Shaping a nanobody against a DUF2283 protein

A loop proline, the first of two in a row, lies in a site rich in phenylalanines and bordered by lysines and arginines. This site belongs to the target, a DUF2283 domain-containing protein from the DPANN group.

Target sequence: MAIKIHYDEEDDVFTIYDDEHKPSETVEFSEFLNIDIDKNKGIVGLEIFYASEFFSALNKVITKTLLESINKVSVECKNYRNNWFMVLVFENNGEEIRVQLPPLRKSEYTSPLIASCE

Starting nanobody: QVQLVESGGGLVQAGGSLRLSCAASGSISDIITVGWYRQAPGKERELVAAIWIGLGYPYYADSVKGRFTISRDNAKNTVYLQMNSLKPEDTAVYYCAASEFGLDFDYWGQGTQVTVSS

This is the structural model for those sequences.
């Protein structure tokens, strides 16, 4: 499993995807977040719009400059009741910067294929 | 540190409404999420609703979805829980909680009693 990232700094769009799974459709979760799913509704990608605003609202240390310099992101998830809670883990200069995304309903998504779930 | 003060609890008949308030003060600049937990006698505390205050994005437990609404007034550092169509099983002590990271709540109010009679 290879997690790839791309930051479009002109449009402020941050993309996380798995190049080993083919997306079949995209779900608009909110104005900030689109979710790419495969044919079984497994999560294979995230598209984050207004990315600097979105991430700084979840962790104030995340700036546009930080997003431009990030080379590595991993995705963890936590299974709680009827929701998936994904945590993005940015590595910066030997330190981890963590962002917990809002919950994703299990009724809408079968599994976060981009994440290591416990 | 951070102080959370709940208000608005009380006795109400089934089908009625109450609005809870949680006012935050102190070192609140790092608070990301505010939530409401409830605890009935002999039961574990359960997360009822939460809001990512920077995004305005809400979360609801399935048991209250469609009946409860969480909202924020960032100018007053206050989060509200509007509880409609109340049921006897909503009877509990309701606690305001605040977090600097997603749903990992570090700060707790003293609680306010909500009692729903049939």
């Amino acid at each position: 499993m290879a997690i790839k990232i791309h930051y479009d700094e002109e449009d402020d769009v941050f993309t996380i995807y798995d190049d080993e799974h083919k997306p079949s459709e995209t779900v608009e979760f909110s104005e900030f977040l689109n979710i790419d799913i495969d044919k079984n509704k497994g999560i294979v990608g995230l598209e984050i719009f207004y990315a600097s605003e979105f991430f700084s609202a979840l962790n104030k240390v995340i700036t546009k400059t930080l997003l431009e310099s990030i080379n590595k992101v991993s995705v963890e998830c936590k299974n709680y009741r009827n929701n998936w809670f994904m945590v993005l883990v940015f590595e910066n200069n030997g330190e981890e910067i963590r962002v917990q995304l809002p919950p994703l309903r299990k009724s809408e998504y079968t599994s976060p294929l981009i994440a290591s779930c416990e | 540190q951070v102080q959370l003060v709940e208000s608005g609890g009380g006795l109400v008949q089934a089908g009625g409404s109450l609005r809870l308030s949680c006012a935050a003060s102190g070192s609140i600049s790092d608070i990301i999420t505010v939530g409401w937990y409830r605890q009935a006698p002999g039961k574990e505390r359960e997360l009822v609703a939460a809001i990512w205050i920077g995004l305005g994005y809400p979360y609801y437990a399935d048991s209250v979805k469609g009946r409860f609404t969480i909202s924020r007034d960032n100018a007053k550092n206050t989060v509200y829980l509007q509880m409609n169509s109340l049921k006897p099983e909503d009877t509990a002590v309701y606690y305001c909680a605040a977090s600097e990271f997603g749903l990992d709540f570090d700060y707790w109010g003293q609680g306010t009693q909500v009692t729903v009679s049939s």

Numbering runs sequentially along each chain, not by an antibody scheme. Every replacement is in the nanobody, and each mutant is built from and compared with the incumbent, the best design so far. All structures and outcomes are computed predictions about the interface, not measurements.

1. Problem: What does Gly102→Leu do in CDR3? Solution: The mutant ranks far lower than the starting design. Glycine only grazes target Gln100, and with leucine the nanobody cannot be placed reliably. The loop may need glycine's small size or backbone freedom.

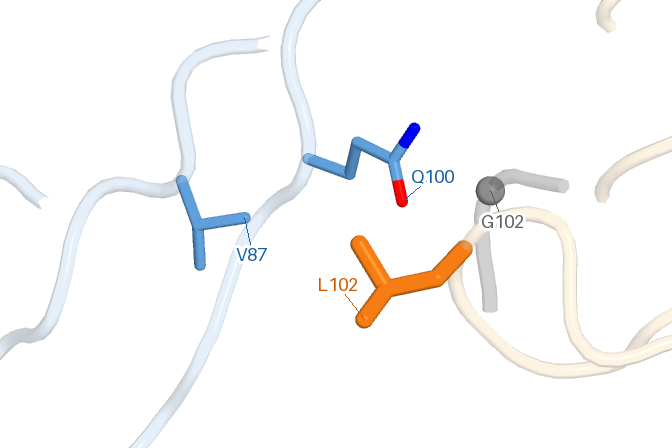
Gly102→Leu overlaid on the earlier pose, with the old residue gray, the new one orange, and target Val87 and Gln100 blue. These views use one predicted model apiece and draw its polar contacts as dashes; some don't hold up in repeat predictions, and the text doesn't count them.

2. Problem: How do Tyr57→Glu and Leu103→Ala fare together? Solution: The predicted effect is strongly negative. Tyr57 in CDR2 rests against target Phe29 and Pro102, and Leu103 in CDR3 against target Phe85, whereas the mutant has no dependable placement. Adding charge at one nonpolar patch or removing bulk at the other could be responsible.

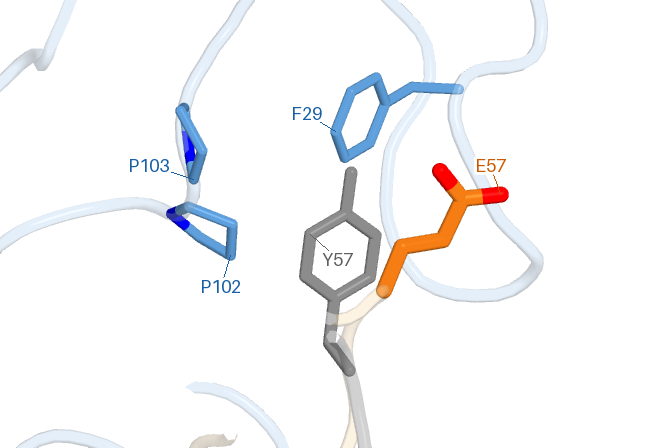
Tyr57→Glu overlaid on the earlier pose, with target Phe29, Pro102 and Pro103.

3. Problem: What follows from Ile32→Met with Leu55→Ser? Solution: This mutant scores far below the incumbent. Ile32 in CDR1 meets target Leu58, while Leu55 in CDR2 nestles among target Phe32, Phe54, Ala57 and Leu58. The new complex is uncertain. Small, polar serine probably suits that hydrophobic pocket poorly, though methionine may contribute.

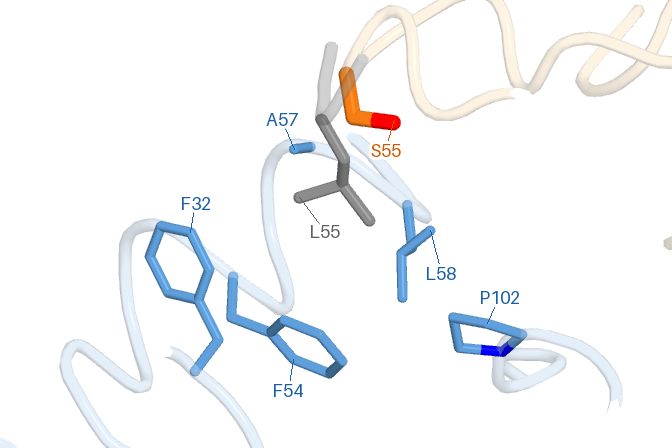
Leu55→Ser with target Phe32, Phe54, Ala57 and Leu58.

4. Problem: What happens when Tyr57→Phe removes a hydroxyl? Solution: The ranking is essentially unchanged, and the incumbent stays. Both rings lie against target Phe29 and Pro102, suggesting that the hydroxyl adds little.

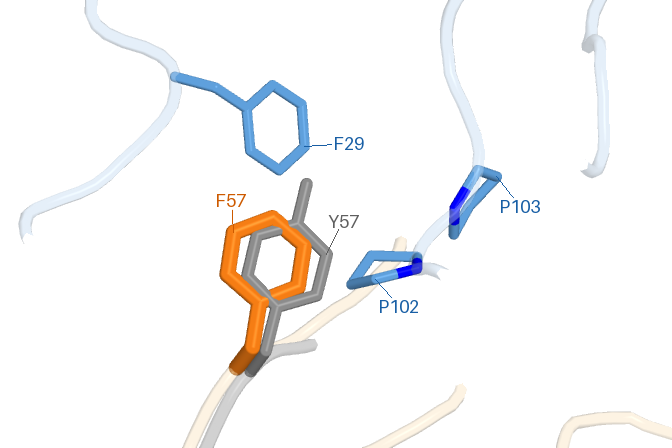
Tyr57→Phe beside target Phe29, Pro102 and Pro103.

5. Problem: How does Leu55→Lys compare? Solution: It is predicted to weaken binding greatly. Leucine's contacts with target Phe32, Phe54, Ala57 and Leu58 give way to an unresolved arrangement. Burying a charge among these nonpolar side chains would probably be costly.

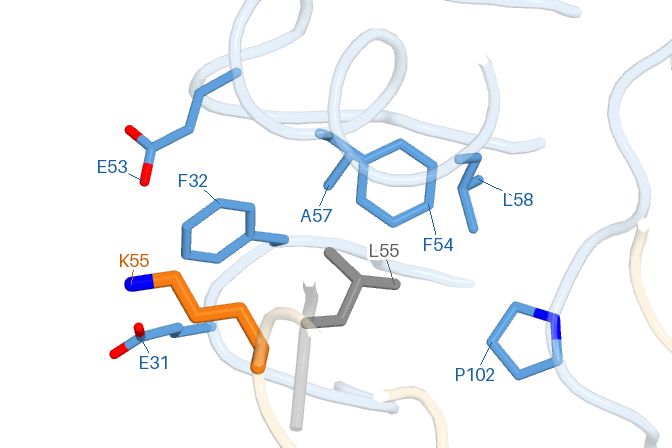
Leu55→Lys with target Phe32, Glu53, Phe54, Ala57 and Leu58.

6. Problem: What comes of pairing Tyr59→Trp with Gly102→Leu? Solution: The pair ranks far lower. Tyr59 in CDR2 leans on target Asn83 and Pro103, and Gly102 skims target Gln100, but the mutant's contacts cannot be trusted. Gly102→Leu does as badly alone, so little can be learned about tryptophan.

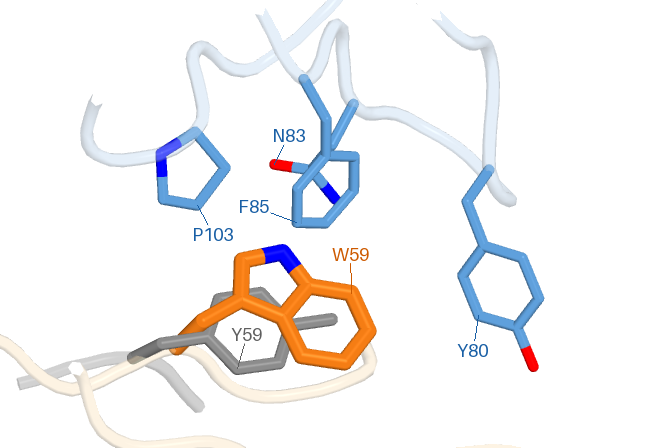
Tyr59→Trp with target Tyr80, Asn83, Phe85 and Pro103.

7. Problem: What do Trp52→Phe and Tyr57→Leu do in CDR2? Solution: The mutant ranks higher and becomes the incumbent. Phe52 keeps tryptophan's contacts with target Leu58, Pro102 and Pro103. Leu57 trades tyrosine's packing for light touches on target Phe29, Ser30, Phe32 and Pro102. Smaller side chains may let the loop settle more comfortably, but neither replacement can be credited alone.

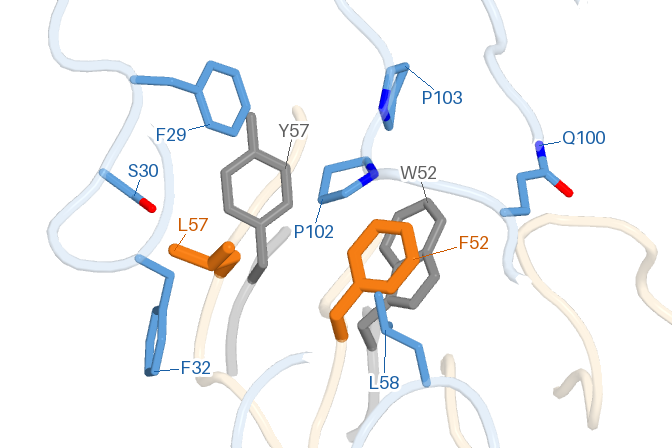
Trp52→Phe and Tyr57→Leu with target Phe29, Leu58, Pro102 and Pro103.

8. Problem: What if Phe101→Gly and Leu103→Phe move a ring along CDR3? Solution: The predicted effect is large and negative. In the incumbent, Phe101 covers target Arg98, Val99 and Gln100, while Leu103 touches target Phe85 and Pro103 and makes a backbone hydrogen bond to Gln100. No convincing complex emerges, perhaps because the strand loses its cover or the new ring crowds its neighbors.

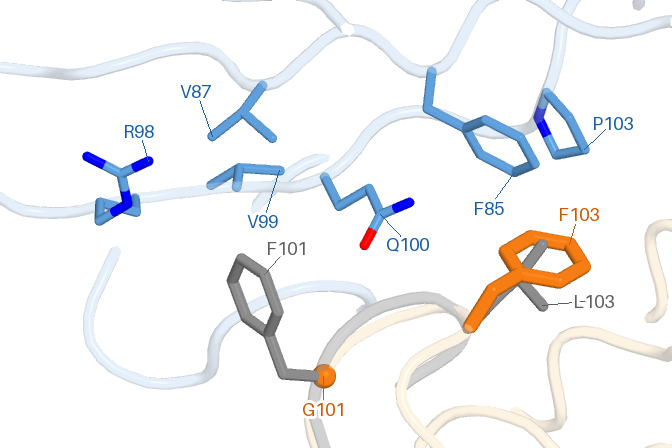
Phe101→Gly and Leu103→Phe overlaid on the earlier pose, with target Phe85, Arg98, Val99 and Gln100.

9. Problem: Where do Ile32→Lys and Tyr59→Ser leave the design? Solution: It scores far below the incumbent, with no reliable placement. Ile32 contacts target Leu58, and the incumbent's Tyr59 hydrogen-bonds to target Asn83 while resting against it and Pro103. Both replacements plausibly sacrifice nonpolar contact, and serine may be too short for the hydrogen bond.

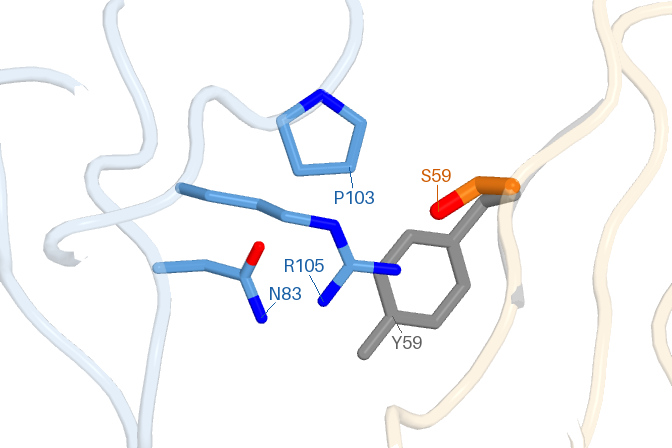
Tyr59→Ser overlaid on the earlier pose, with target Asn83, Pro103 and Arg105.

10. Problem: What is the effect of Leu55→Val? Solution: It is predicted to weaken binding sharply. Leucine fits among target Phe32, Phe54, Ala57 and Leu58, whereas valine leaves the complex in doubt. Valine is also hydrophobic, but it is shorter and branches nearer the backbone, so reach and shape appear to matter.

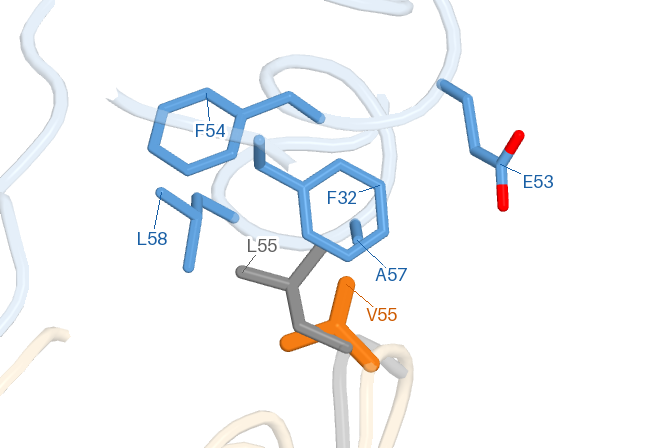
Leu55→Val overlaid on the earlier pose, with target Phe32, Phe54, Ala57 and Leu58.

11. Problem: How does Ile32→Val fare with Leu57→Phe? Solution: The mutant ranks lower. Val32 still meets target Leu58, and Phe57 turns leucine's glancing contacts into packing against target Phe29 and Pro102. These contacts do not explain the decline.

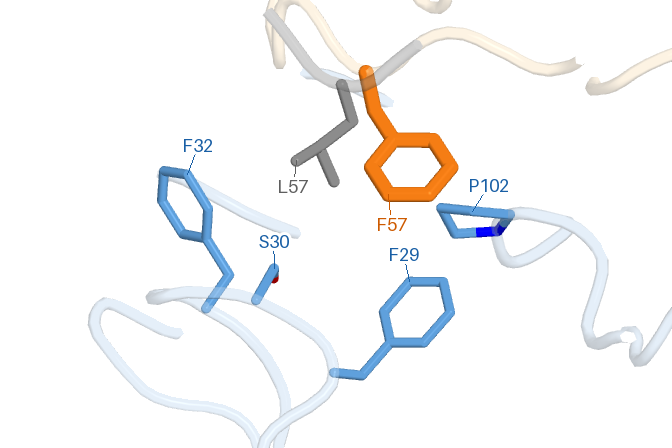
Leu57→Phe with target Phe29, Ser30, Phe32 and Pro102.

12. Problem: What do Asp30→Tyr and Ile32→Leu do in CDR1? Solution: Together they score far below the incumbent. Asp30 forms a salt bridge with target Lys60 and Ile32 touches target Leu58, while the mutant's position is uncertain. Either the lost charge or the shifted branch point could matter.

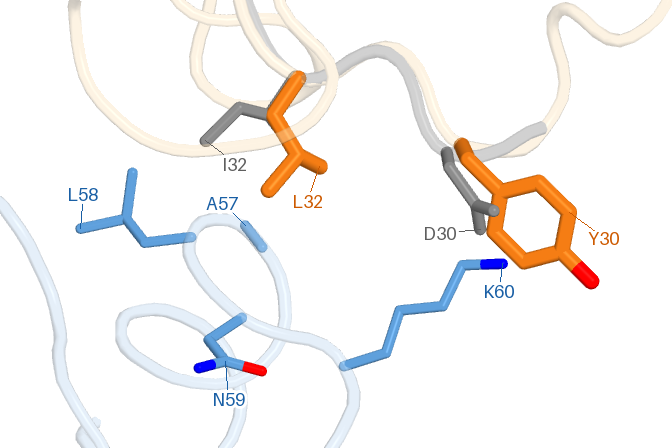
Asp30→Tyr and Ile32→Leu overlaid on the earlier pose, with target Leu58 and Lys60.

13. Problem: What does the isomer swap Leu57→Ile change? Solution: It is predicted to strengthen binding and is carried forward. Where leucine only brushes the surface, isoleucine sits firmly against target Phe29, Ser30 and Pro102, although the Phe29 contact does not persist in every model. With size unchanged, branching nearer the backbone probably gives a closer fit.

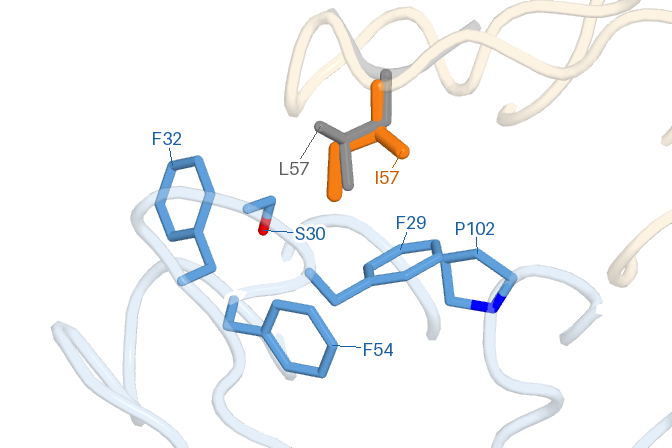
Leu57→Ile with target Phe29, Ser30, Phe32 and Pro102.

14. Problem: What happens with Gly54→Ile and Gly102→Asn? Solution: The mutant ranks far lower and yields no trustworthy complex. The glycines make only faint contact with target Ala57 and Gln100, respectively. Added side chains may crowd the target or strain the loops, but the two effects cannot be separated.

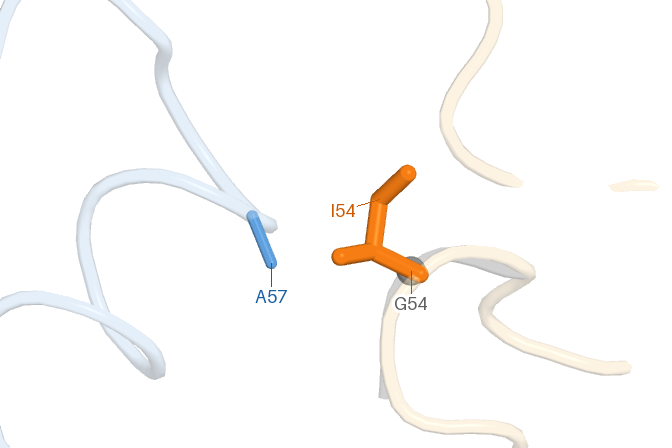
Gly54→Ile overlaid on the earlier pose, with target Ala57.

15. Problem: How do Phe52→Tyr and Leu103→Met compare? Solution: The predicted effect is positive, and both join the incumbent. Tyr52 retains the contacts with target Leu58, Pro102 and Pro103. Met103 retains those with target Phe85 and Pro103, plus the backbone hydrogen bond to Gln100. Flexible methionine or the added hydroxyl may refine the fit, but the unchanged partners reveal no cause.

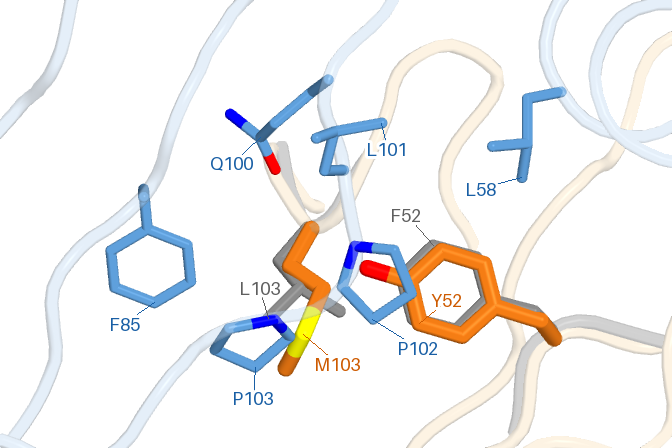
Phe52→Tyr and Leu103→Met with target Leu58, Phe85, Gln100, Pro102 and Pro103.

16. Problem: What results from Ile32→Asn with Ile57→Ala? Solution: The pair is predicted to weaken binding greatly. The incumbent's Ile32 meets target Leu58 and its Ile57 meets target Ser30 and Pro102, but the mutant finds no clear placement. A polar amide and a lone methyl probably offer too little hydrophobic surface.

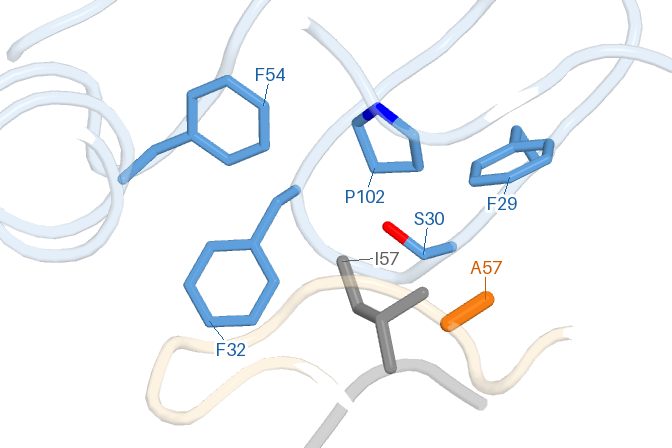
Ile57→Ala overlaid on the earlier pose, with target Phe29, Ser30 and Pro102.

17. Problem: What if Asp104→Glu lengthens an acid in CDR3? Solution: The mutant scores about level with the incumbent and is not kept. Aspartate's salt bridge to target Lys78 gives way to a slight touch on target Gln100, and nanobody Ile57 loses contact with target Ser30. Neither lost contact seems essential.

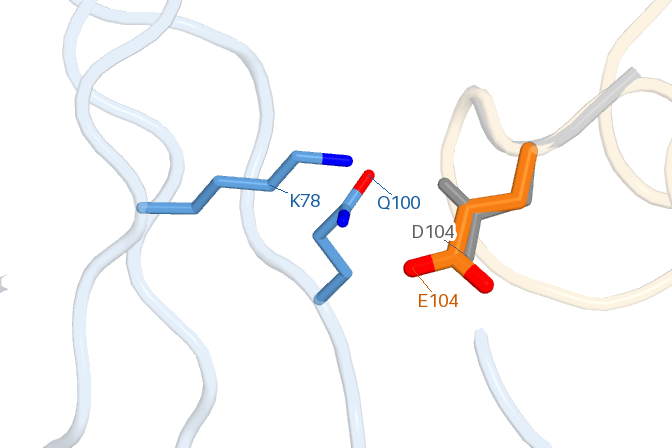
Asp104→Glu with target Lys78 and Gln100.

18. Problem: What do Asp30→Asn and Thr33→Val bring? Solution: The predicted effect is neutral, so the incumbent stays. A hydrogen bond replaces the salt bridge to target Lys60, and position 33 has no steady target contact either way. Nanobody Lys65 gains a salt bridge to target Glu108, which may offset any loss.

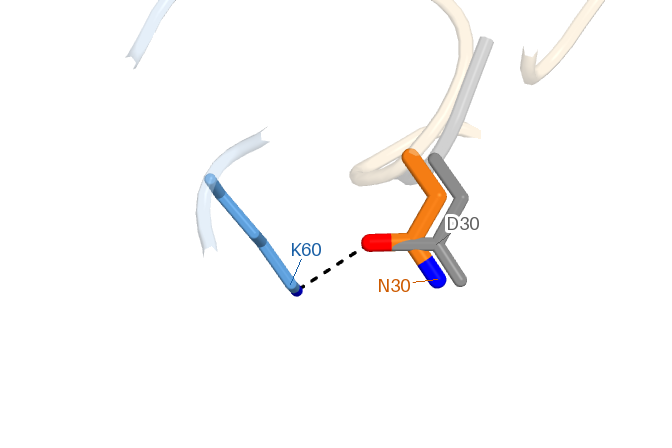
Asp30→Asn beside target Lys60.

19. Problem: How does Phe101→His fare with Asp104→Leu? Solution: The mutant ranks far lower. Phenylalanine's packing on target Arg98, Val99 and Gln100 dwindles to a graze of Gln100. Leu104 loses the salt bridge to target Lys78, and nanobody Met103 loses its backbone hydrogen bond. Since Asp104→Glu gives up that bridge harmlessly, histidine is the likelier cause, though removing the negative charge may also matter.

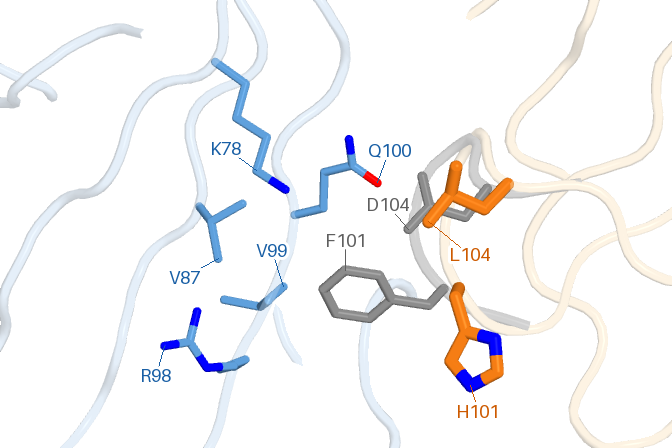
Phe101→His and Asp104→Leu with target Lys78, Arg98, Val99 and Gln100.

The best design is mutant 15, which differs from the start by Trp52→Tyr, Tyr57→Ile and Leu103→Met. It ranks far higher than the starting nanobody, and its interface is predicted with confidence.

Final nanobody: QVQLVESGGGLVQAGGSLRLSCAASGSISDIITVGWYRQAPGKERELVAAIYIGLGIPYYADSVKGRFTISRDNAKNTVYLQMNSLKPEDTAVYYCAASEFGMDFDYWGQGTQVTVSS

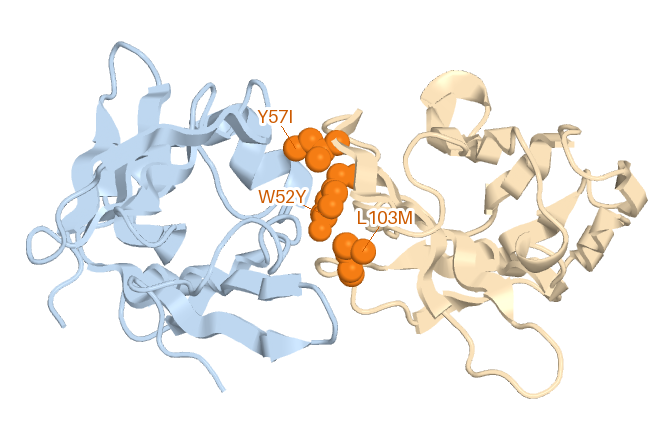
The final complex, with the target pale blue, the nanobody pale orange and side chains that differ from the start as orange spheres.

The predictions favor a closely fitted hydrophobic center. In the nanobody's CDR2, that means leucine at 55 for the pocket lined by target Phe32, Phe54, Ala57 and Leu58, a single aromatic ring at 52 against the proline pair, and isoleucine at 57 beside target Ser30 and Pro102. In CDR3, they favor phenylalanine at 101 along the target's strand, glycine at 102, and methionine at 103 against target Phe85. Nanobody Ile32, Gly54 and Tyr59 also seem worth keeping, although the evidence for these, as for 52, 101 and 103, comes only from paired replacements.

The salt bridges from nanobody Asp30 and Asp104 appear more forgiving, at least of conservative changes. The predictions most clearly disfavor shortening or charging Leu55 and putting bulk at Gly102. More tentatively, they argue against trading the other packing residues for tiny or polar ones.